Researcher: The target is a FecR protein domain-containing protein from Oceanispirochaeta.

Target sequence: MKWYPRLLLIVLFISSPLNISAENLLEYLEGDVVILRDNDRLEGDFGMELEQGDIVLTQNDSLAILDLEGGRILKMKENSSLKLENLSHNTRLELKKGGVFSRVDHIVNGRFEIRTESVVAGVRGTEFFVAFGKTENEASDIWLCVNDGTVEVAIAGSKDSVLVNEGEGINILGGKELTPPEAYEWTKDLNWNTDPEAGNVRDELDLLDAYSDSRNRNFF

Starting minibinder: GRRRKEEIERLKREEEIIRELFRRLWKKYRILFRQYRRFKREANRNGEPNEESEEILEEFEDILGEFQEESKRFRKRLREIREKIRKLEEE

Modelled complex:
Amino acid sequence: MKWYPRLLLIVLFISSPLNISAENLLEYLEGDVVILRDNDRLEGDFGMELEQGDIVLTQNDSLAILDLEGGRILKMKENSSLKLENLSHNTRLELKKGGVFSRVDHIVNGRFEIRTESVVAGVRGTEFFVAFGKTENEASDIWLCVNDGTVEVAIAGSKDSVLVNEGEGINILGGKELTPPEAYEWTKDLNWNTDPEAGNVRDELDLLDAYSDSRNRNFF
Amino acid sequence: GRRRKEEIERLKREEEIIRELFRRLWKKYRILFRQYRRFKREANRNGEPNEESEEILEEFEDILGEFQEESKRFRKRLREIREKIRKLEEE
Repeated sequence: MKWYPRLLLIVLFISSPLNISAENLLEYLEGDVVILRDNDRLEGDFGMELEQGDIVLTQNDSLAILDLEGGRILKMKENSSLKLENLSHNTRLELKKGGVFSRVDHIVNGRFEIRTESVVAGVRGTEFFVAFGKTENEASDIWLCVNDGTVEVAIAGSKDSVLVNEGEGINILGGKELTPPEAYEWTKDLNWNTDPEAGNVRDELDLLDAYSDSRNRNFF
Repeated sequence: GRRRKEEIERLKREEEIIRELFRRLWKKYRILFRQYRRFKREANRNGEPNEESEEILEEFEDILGEFQEESKRFRKRLREIREKIRKLEEE
């Protein structure tokens, strides 16, 4: 490390806390993360500022933790794609592929939504996980579970919605049919930690294996 | 068989150690980055920063860049370890 005498002087002078402008950041990553912005492909790195319209991509063996202003923390599993449609107090995100953990503090004047195809999950103060993929027959396979709080899950263009409570999960069959919320065993193997200072943040759960076990038990 | 399983476990232990060091690097980076953003906003409050502020911003940016380069080295090493494990698991 080079010697940085001016920074030493600044660090030694502990000033009054300054107001910090809220920012949307790629807070942490492991492996390879790509940001697609205005037809540019950017290599993700610590502290990169995220903008409305960005698509965040995690590659194989990768993860990303997004710190969106106002107490909205997202952890993306490997092989995932998340579009940041609206980053205002009325947050709208699209999970195009893969899985994302969300921890959302109570929002005073706004809402937080994650969409997967036509499925919308809306919250104000929760911790939940959403996964979206395709089966071998190209059918949508959408799962959600809640670790803290309650999530309203709805299908766009339908009046149907369901509340998924803490400790429950739901499968949305083919992206169109809301199943009853249940306490699924696979949800117990998820790593909910979004704070690298608190420990390991990687989630190693193989979602295909986990979902297959749950479906087999439920069909008989 | 047994030797392959022991090598996988050795690699997994090495992986965990390197991830812990990587998180420590990130923790230090995070502290410095927050100080940088705070200083940068104050330095730009009334337009362009003065010469002394510009020099301080350059020092911040140099150190942050060194952290980012070290981050890339850790991520490369972790990727190499994960690939070795994957190959051993596949035969």

Modeller: All the structures and binding effects here are predictions, and none is a measurement.

Researcher: The first round is Y29→F in the binder. Is that positive, negative or null for affinity?

Modeller: Positive, according to the prediction. Y29 lies against target F46 and hydrogen-bonds to its backbone. F29 gives up that bond but touches both F46 and G47, so this spot may suit a plain hydrophobic ring, though contacts also change elsewhere. The mutation is carried forward.

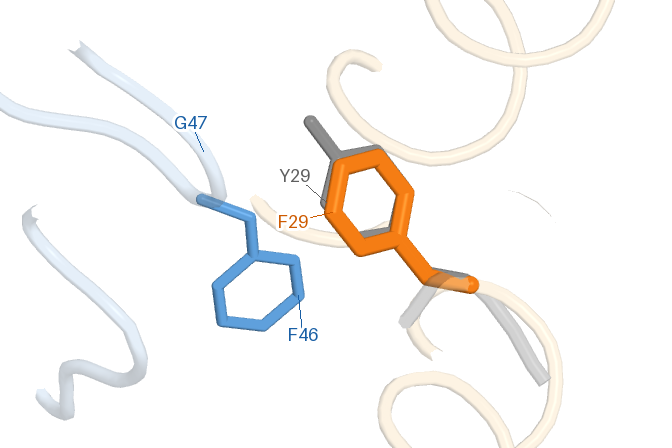
Y29→F beside target F46 and G47, with the old side chain gray, the new one orange and target residues blue. Dashes in these pictures mark polar contacts in a single prediction; the discussion ignores those that don't recur across predictions.

Researcher: Do E66→P and Q68→R together make the binder stick better?

Modeller: No, predicted binding gets worse. In the second helix, position 66 loses its contact with target M1. R68 keeps the glutamine's hydrogen bond to the target F46 backbone and adds a salt bridge to D45, but the binder shifts on the target. Proline may disturb the helix, although this pair cannot separate the effects. Neither is kept.

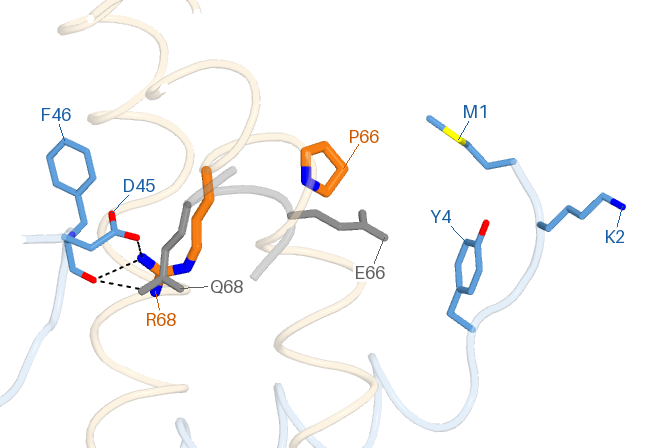
E66→P and Q68→R, with target M1, K2, Y4, D45 and F46.

Researcher: I need something at least as good as the best design so far. Does R38→A clear that bar?

Modeller: Yes, it is predicted to match it. R38, in the first helix, rests against target S16, while alanine only grazes L18. The long side chain seems to add little, but with no gain the design stays unchanged.

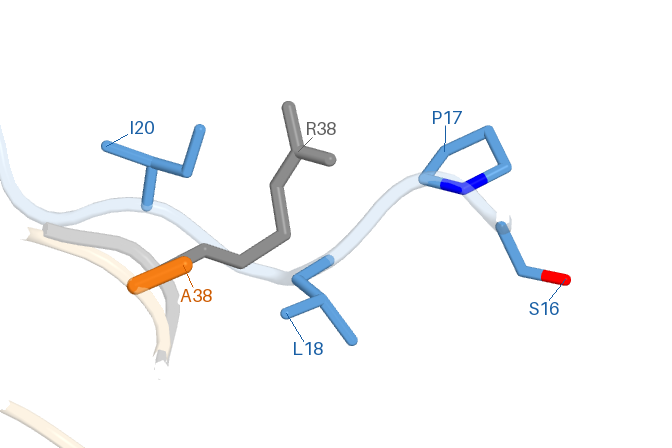
R38→A, with target S16, P17, L18 and I20.

Researcher: Would L25→W in the binder do better or worse?

Modeller: Neither; the modelled binding is about the same. The leucine just brushes target M1 and W3, whereas tryptophan reaches F46. Meanwhile, neighbouring binder W26 loses its hydrogen bond to the target E27 backbone, which may offset the new contact. Leucine stays.

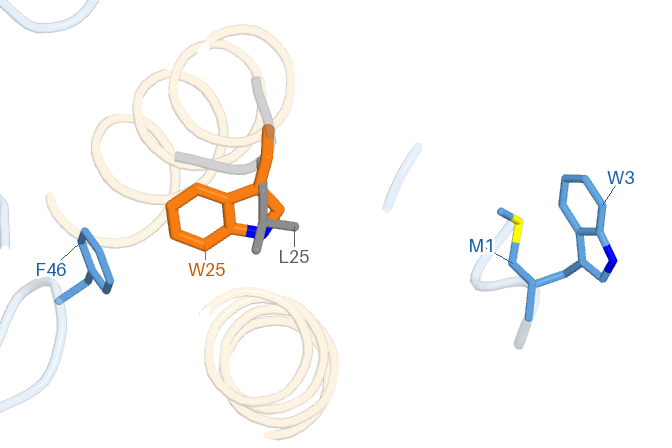
Binder L25→W, with target M1, W3 and F46.

Researcher: How do you rate F22→Y?

Modeller: Positive, going by the prediction. F22, in the first helix, sits against target Y28, E30 and F46. Tyrosine keeps the ring against Y28 and F46 and hydrogen-bonds to the backbone of target L29. Its hydroxyl probably helps by finding a polar partner without sacrificing aromatic packing. Y22 joins F29 in the best design so far.

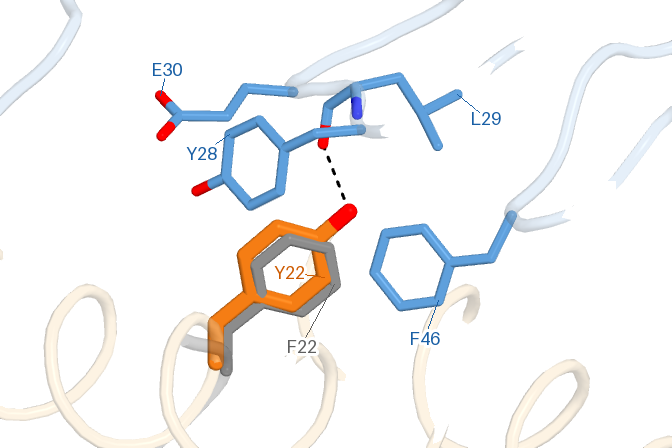
F22→Y, with target Y28, L29, E30 and F46.

Researcher: On that new background, does R38→A improve binding?

Modeller: No, predicted binding stays roughly where it was. This time R38 leans on target I14, and alanine makes no lasting contact. The arginine's partner varies between models, which suggests a loose, peripheral position. The mutation is not adopted.

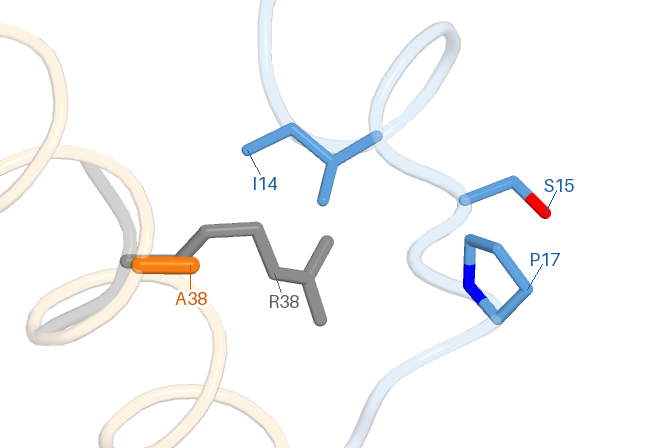
R38→A, with target I14, S15 and P17.

Researcher: Does E66→P with R79→W at least equal the best design so far?

Modeller: No, it is predicted to fall short. Here E66 forms a salt bridge with target K2 and a hydrogen bond with Y4, while R79 pairs with target D32. Neither replacement holds on to the target. Lost charge pairing or a distorted second helix could be responsible, and both mutations are dropped.

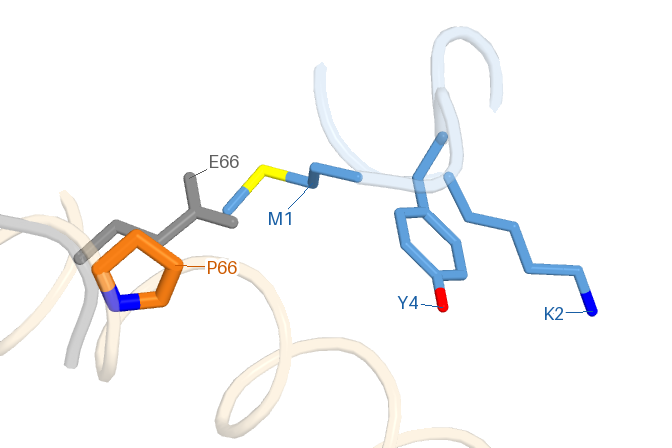
E66→P, with target M1, K2 and Y4.

Researcher: Would E66→T alone bind better or worse?

Modeller: About the same, in the prediction. Threonine also loses the links to target K2 and Y4, so those appear dispensable. That makes proline's effect on the backbone a likelier problem in the earlier pairs, though proline never appears alone. E66 stays.

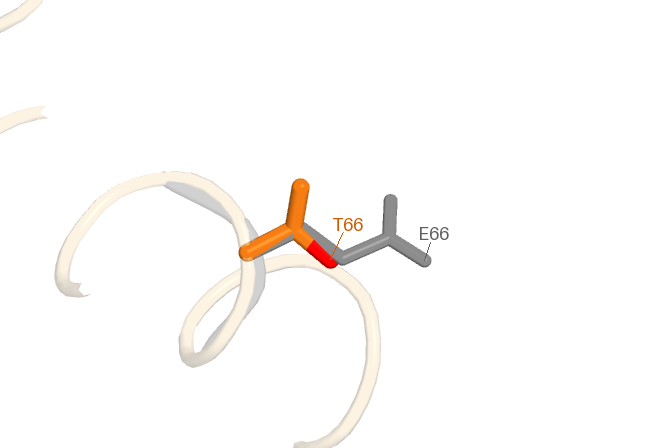
E66→T with the old binder overlaid on the new pose, and no target residue near enough to draw.

Researcher: Is R19→Y with W26→N positive, negative or null?

Modeller: Strongly negative: predicted binding is far worse. Y19 replaces a salt bridge to target E30 with hydrogen bonds to E30 and N200. W26, in the middle of the first helix, spans target E27, Y28, F46, P196 and E197 and bonds to the E27 backbone. Asparagine retains only Y28 and F46. Losing the broad ring is a plausible cause, but R19→Y may contribute. Neither is kept.

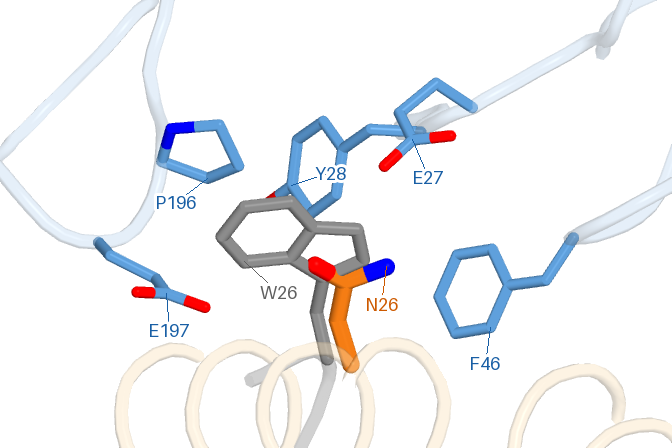
W26→N, with target E27, Y28, F46, P196 and E197.

Researcher: Do Q68→R and S71→A make it stick better?

Modeller: Yes, they improve predicted binding. Like the glutamine, R68 lies against target D45 and bonds to the F46 backbone, with no salt bridge this time. A71 loses serine's hydrogen bond to D45 but stays against F46. Alanine favors helices and suits an aromatic neighbour, and arginine may suit the acidic surroundings. The contacts don't clearly explain the gain, and neither mutation can take sole credit. Both are carried forward.

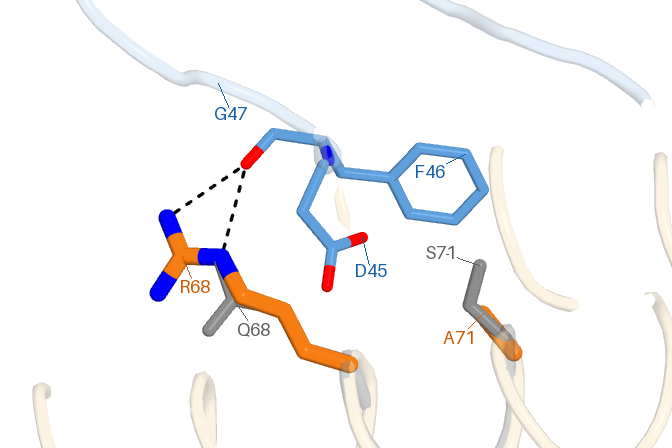
Q68→R and S71→A, with target D45, F46 and G47.

Researcher: Does K72→R hold up against this best design so far?

Modeller: Yes, it is expected to match it. K72, in the second helix, only skims target E43 and D45, while arginine forms a salt bridge with D45. Exposed charge pairs compete with water, which may be why this one brings no gain. Lysine stays.

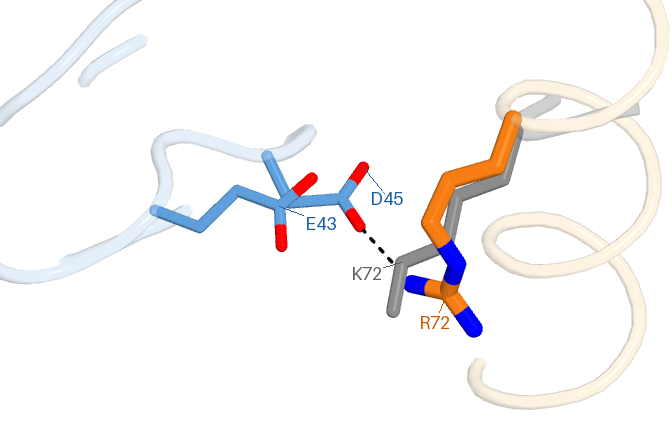
K72→R, with target E43 and D45.

Researcher: Would K27→R with K72→A be better or worse?

Modeller: Neither, as modelled. Binder R27 rests against target E197 just as the lysine does, and A72 gives up only faint contacts with target E43 and D45. Position 72 seems to matter little. The pair is not adopted.

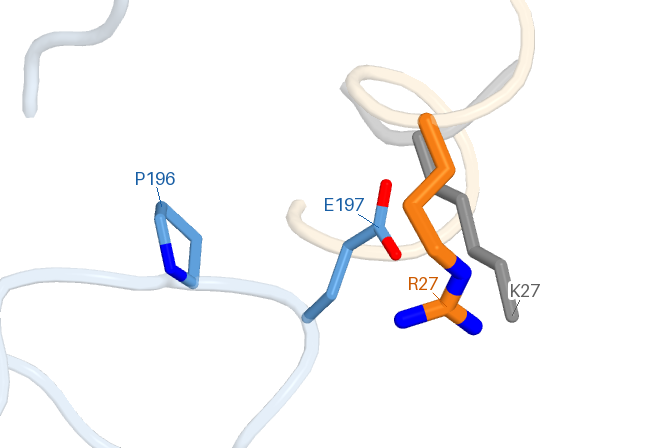
Binder K27→R, with target P196 and E197.

Researcher: What is your rating for W26→Y with R38→A?

Modeller: Null, most likely, on the prediction. Tyrosine still covers target E27, Y28, F46 and P196 and hydrogen-bonds to E27, though it loses E197. A38 lets go of target L18. Since R38→A alone is neutral on earlier backgrounds, tyrosine appears to be an adequate aromatic substitute at 26. The design stays as it is.

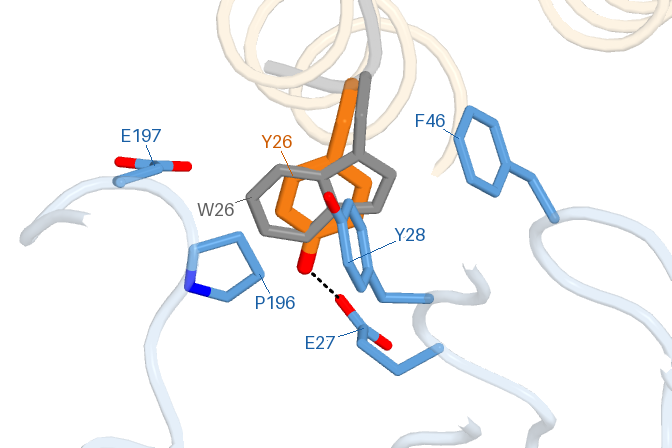
W26→Y, with target E27, Y28, F46, P196 and E197.

Researcher: Do W26→E and R41→W strengthen binding?

Modeller: No, they are predicted to weaken it. Like asparagine, E26 keeps only target Y28 and F46, and it brings a negative charge to a site bordered by target E27 and E197. W41 loses the arginine's salt bridge to target E23 and finds no replacement. This fits a need for a ring at 26, but the two effects are not separated. Both are discarded.

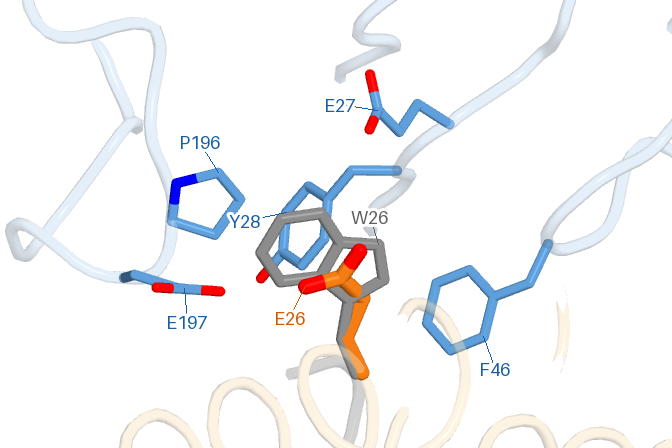
W26→E, with target E27, Y28, F46, P196 and E197.

Researcher: Is F60→L at least as good as the best design so far?

Modeller: Yes, the prediction puts them level. F60, in the second helix, touches target L7, whereas leucine touches I10 on the same target helix. One hydrophobic contact seems able to replace the other. F60 stays.

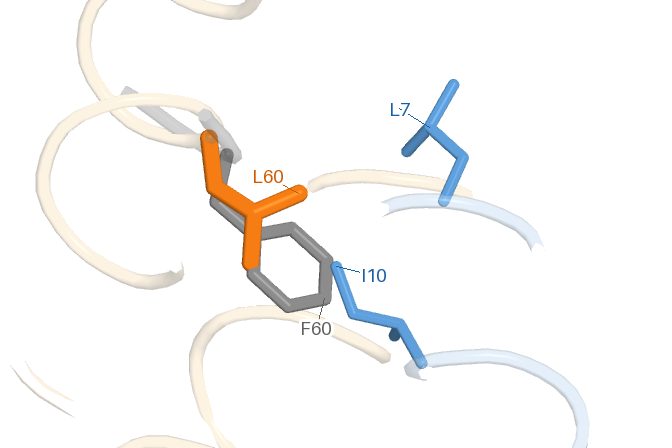
F60→L, with target L7 and I10.

Researcher: Would the binder's K27→E bind better or worse?

Modeller: Neither; computed binding hardly changes. Glutamate lies against target E197 as lysine does, despite the charge reversal. With arginine also tolerated, charge here seems unimportant. Lysine stays.

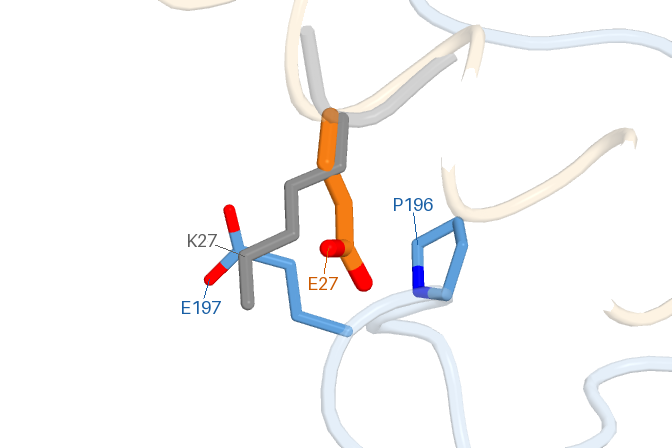
Binder K27→E, with target P196 and E197.

Researcher: Which design is best overall?

Modeller: The one carrying F22→Y, Y29→F, Q68→R and S71→A. It is predicted to bind far better than the starting design, and its modelled interface is confident.

Final sequence: GRRRKEEIERLKREEEIIRELYRRLWKKFRILFRQYRRFKREANRNGEPNEESEEILEEFEDILGEFREEAKRFRKRLREIREKIRKLEEE

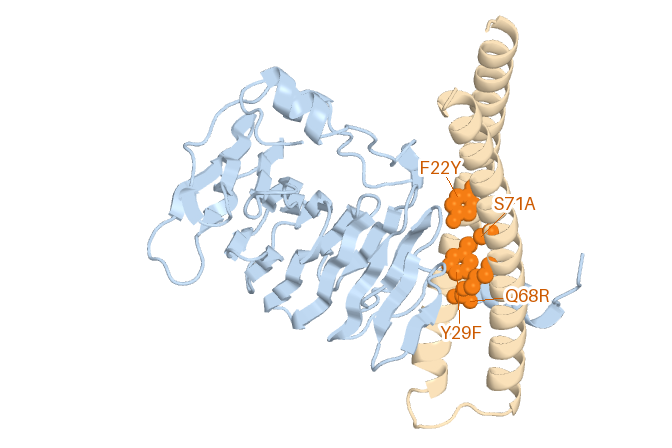
The final complex, with the target pale blue, the binder pale orange and side chains that differ from the start as orange spheres.

Researcher: What does this target want from a binder?

Modeller: The predictions favor aromatic side chains from the first helix around target Y28 and F46. That means tyrosine at binder position 22, bonding to the target L29 backbone, tryptophan or tyrosine at 26, and phenylalanine at 29. On the second helix, they favor R68 and A71 as a pair beside target D45 and F46.

Around this core, binder R19, R30, R37, R41, R79 and R82 pair with target acids, though none is tested alone. Binder I56, F60 and I63 cover the hydrophobic patch at target L7 and I10, with leucine also acceptable at 60. Binder positions 27, 38 and 72 look tolerant, and an extra peripheral salt bridge need not help.

The predictions argue against smaller polar or acidic residues at 26 and proline at 66, with the caveat that each appears only alongside another mutation.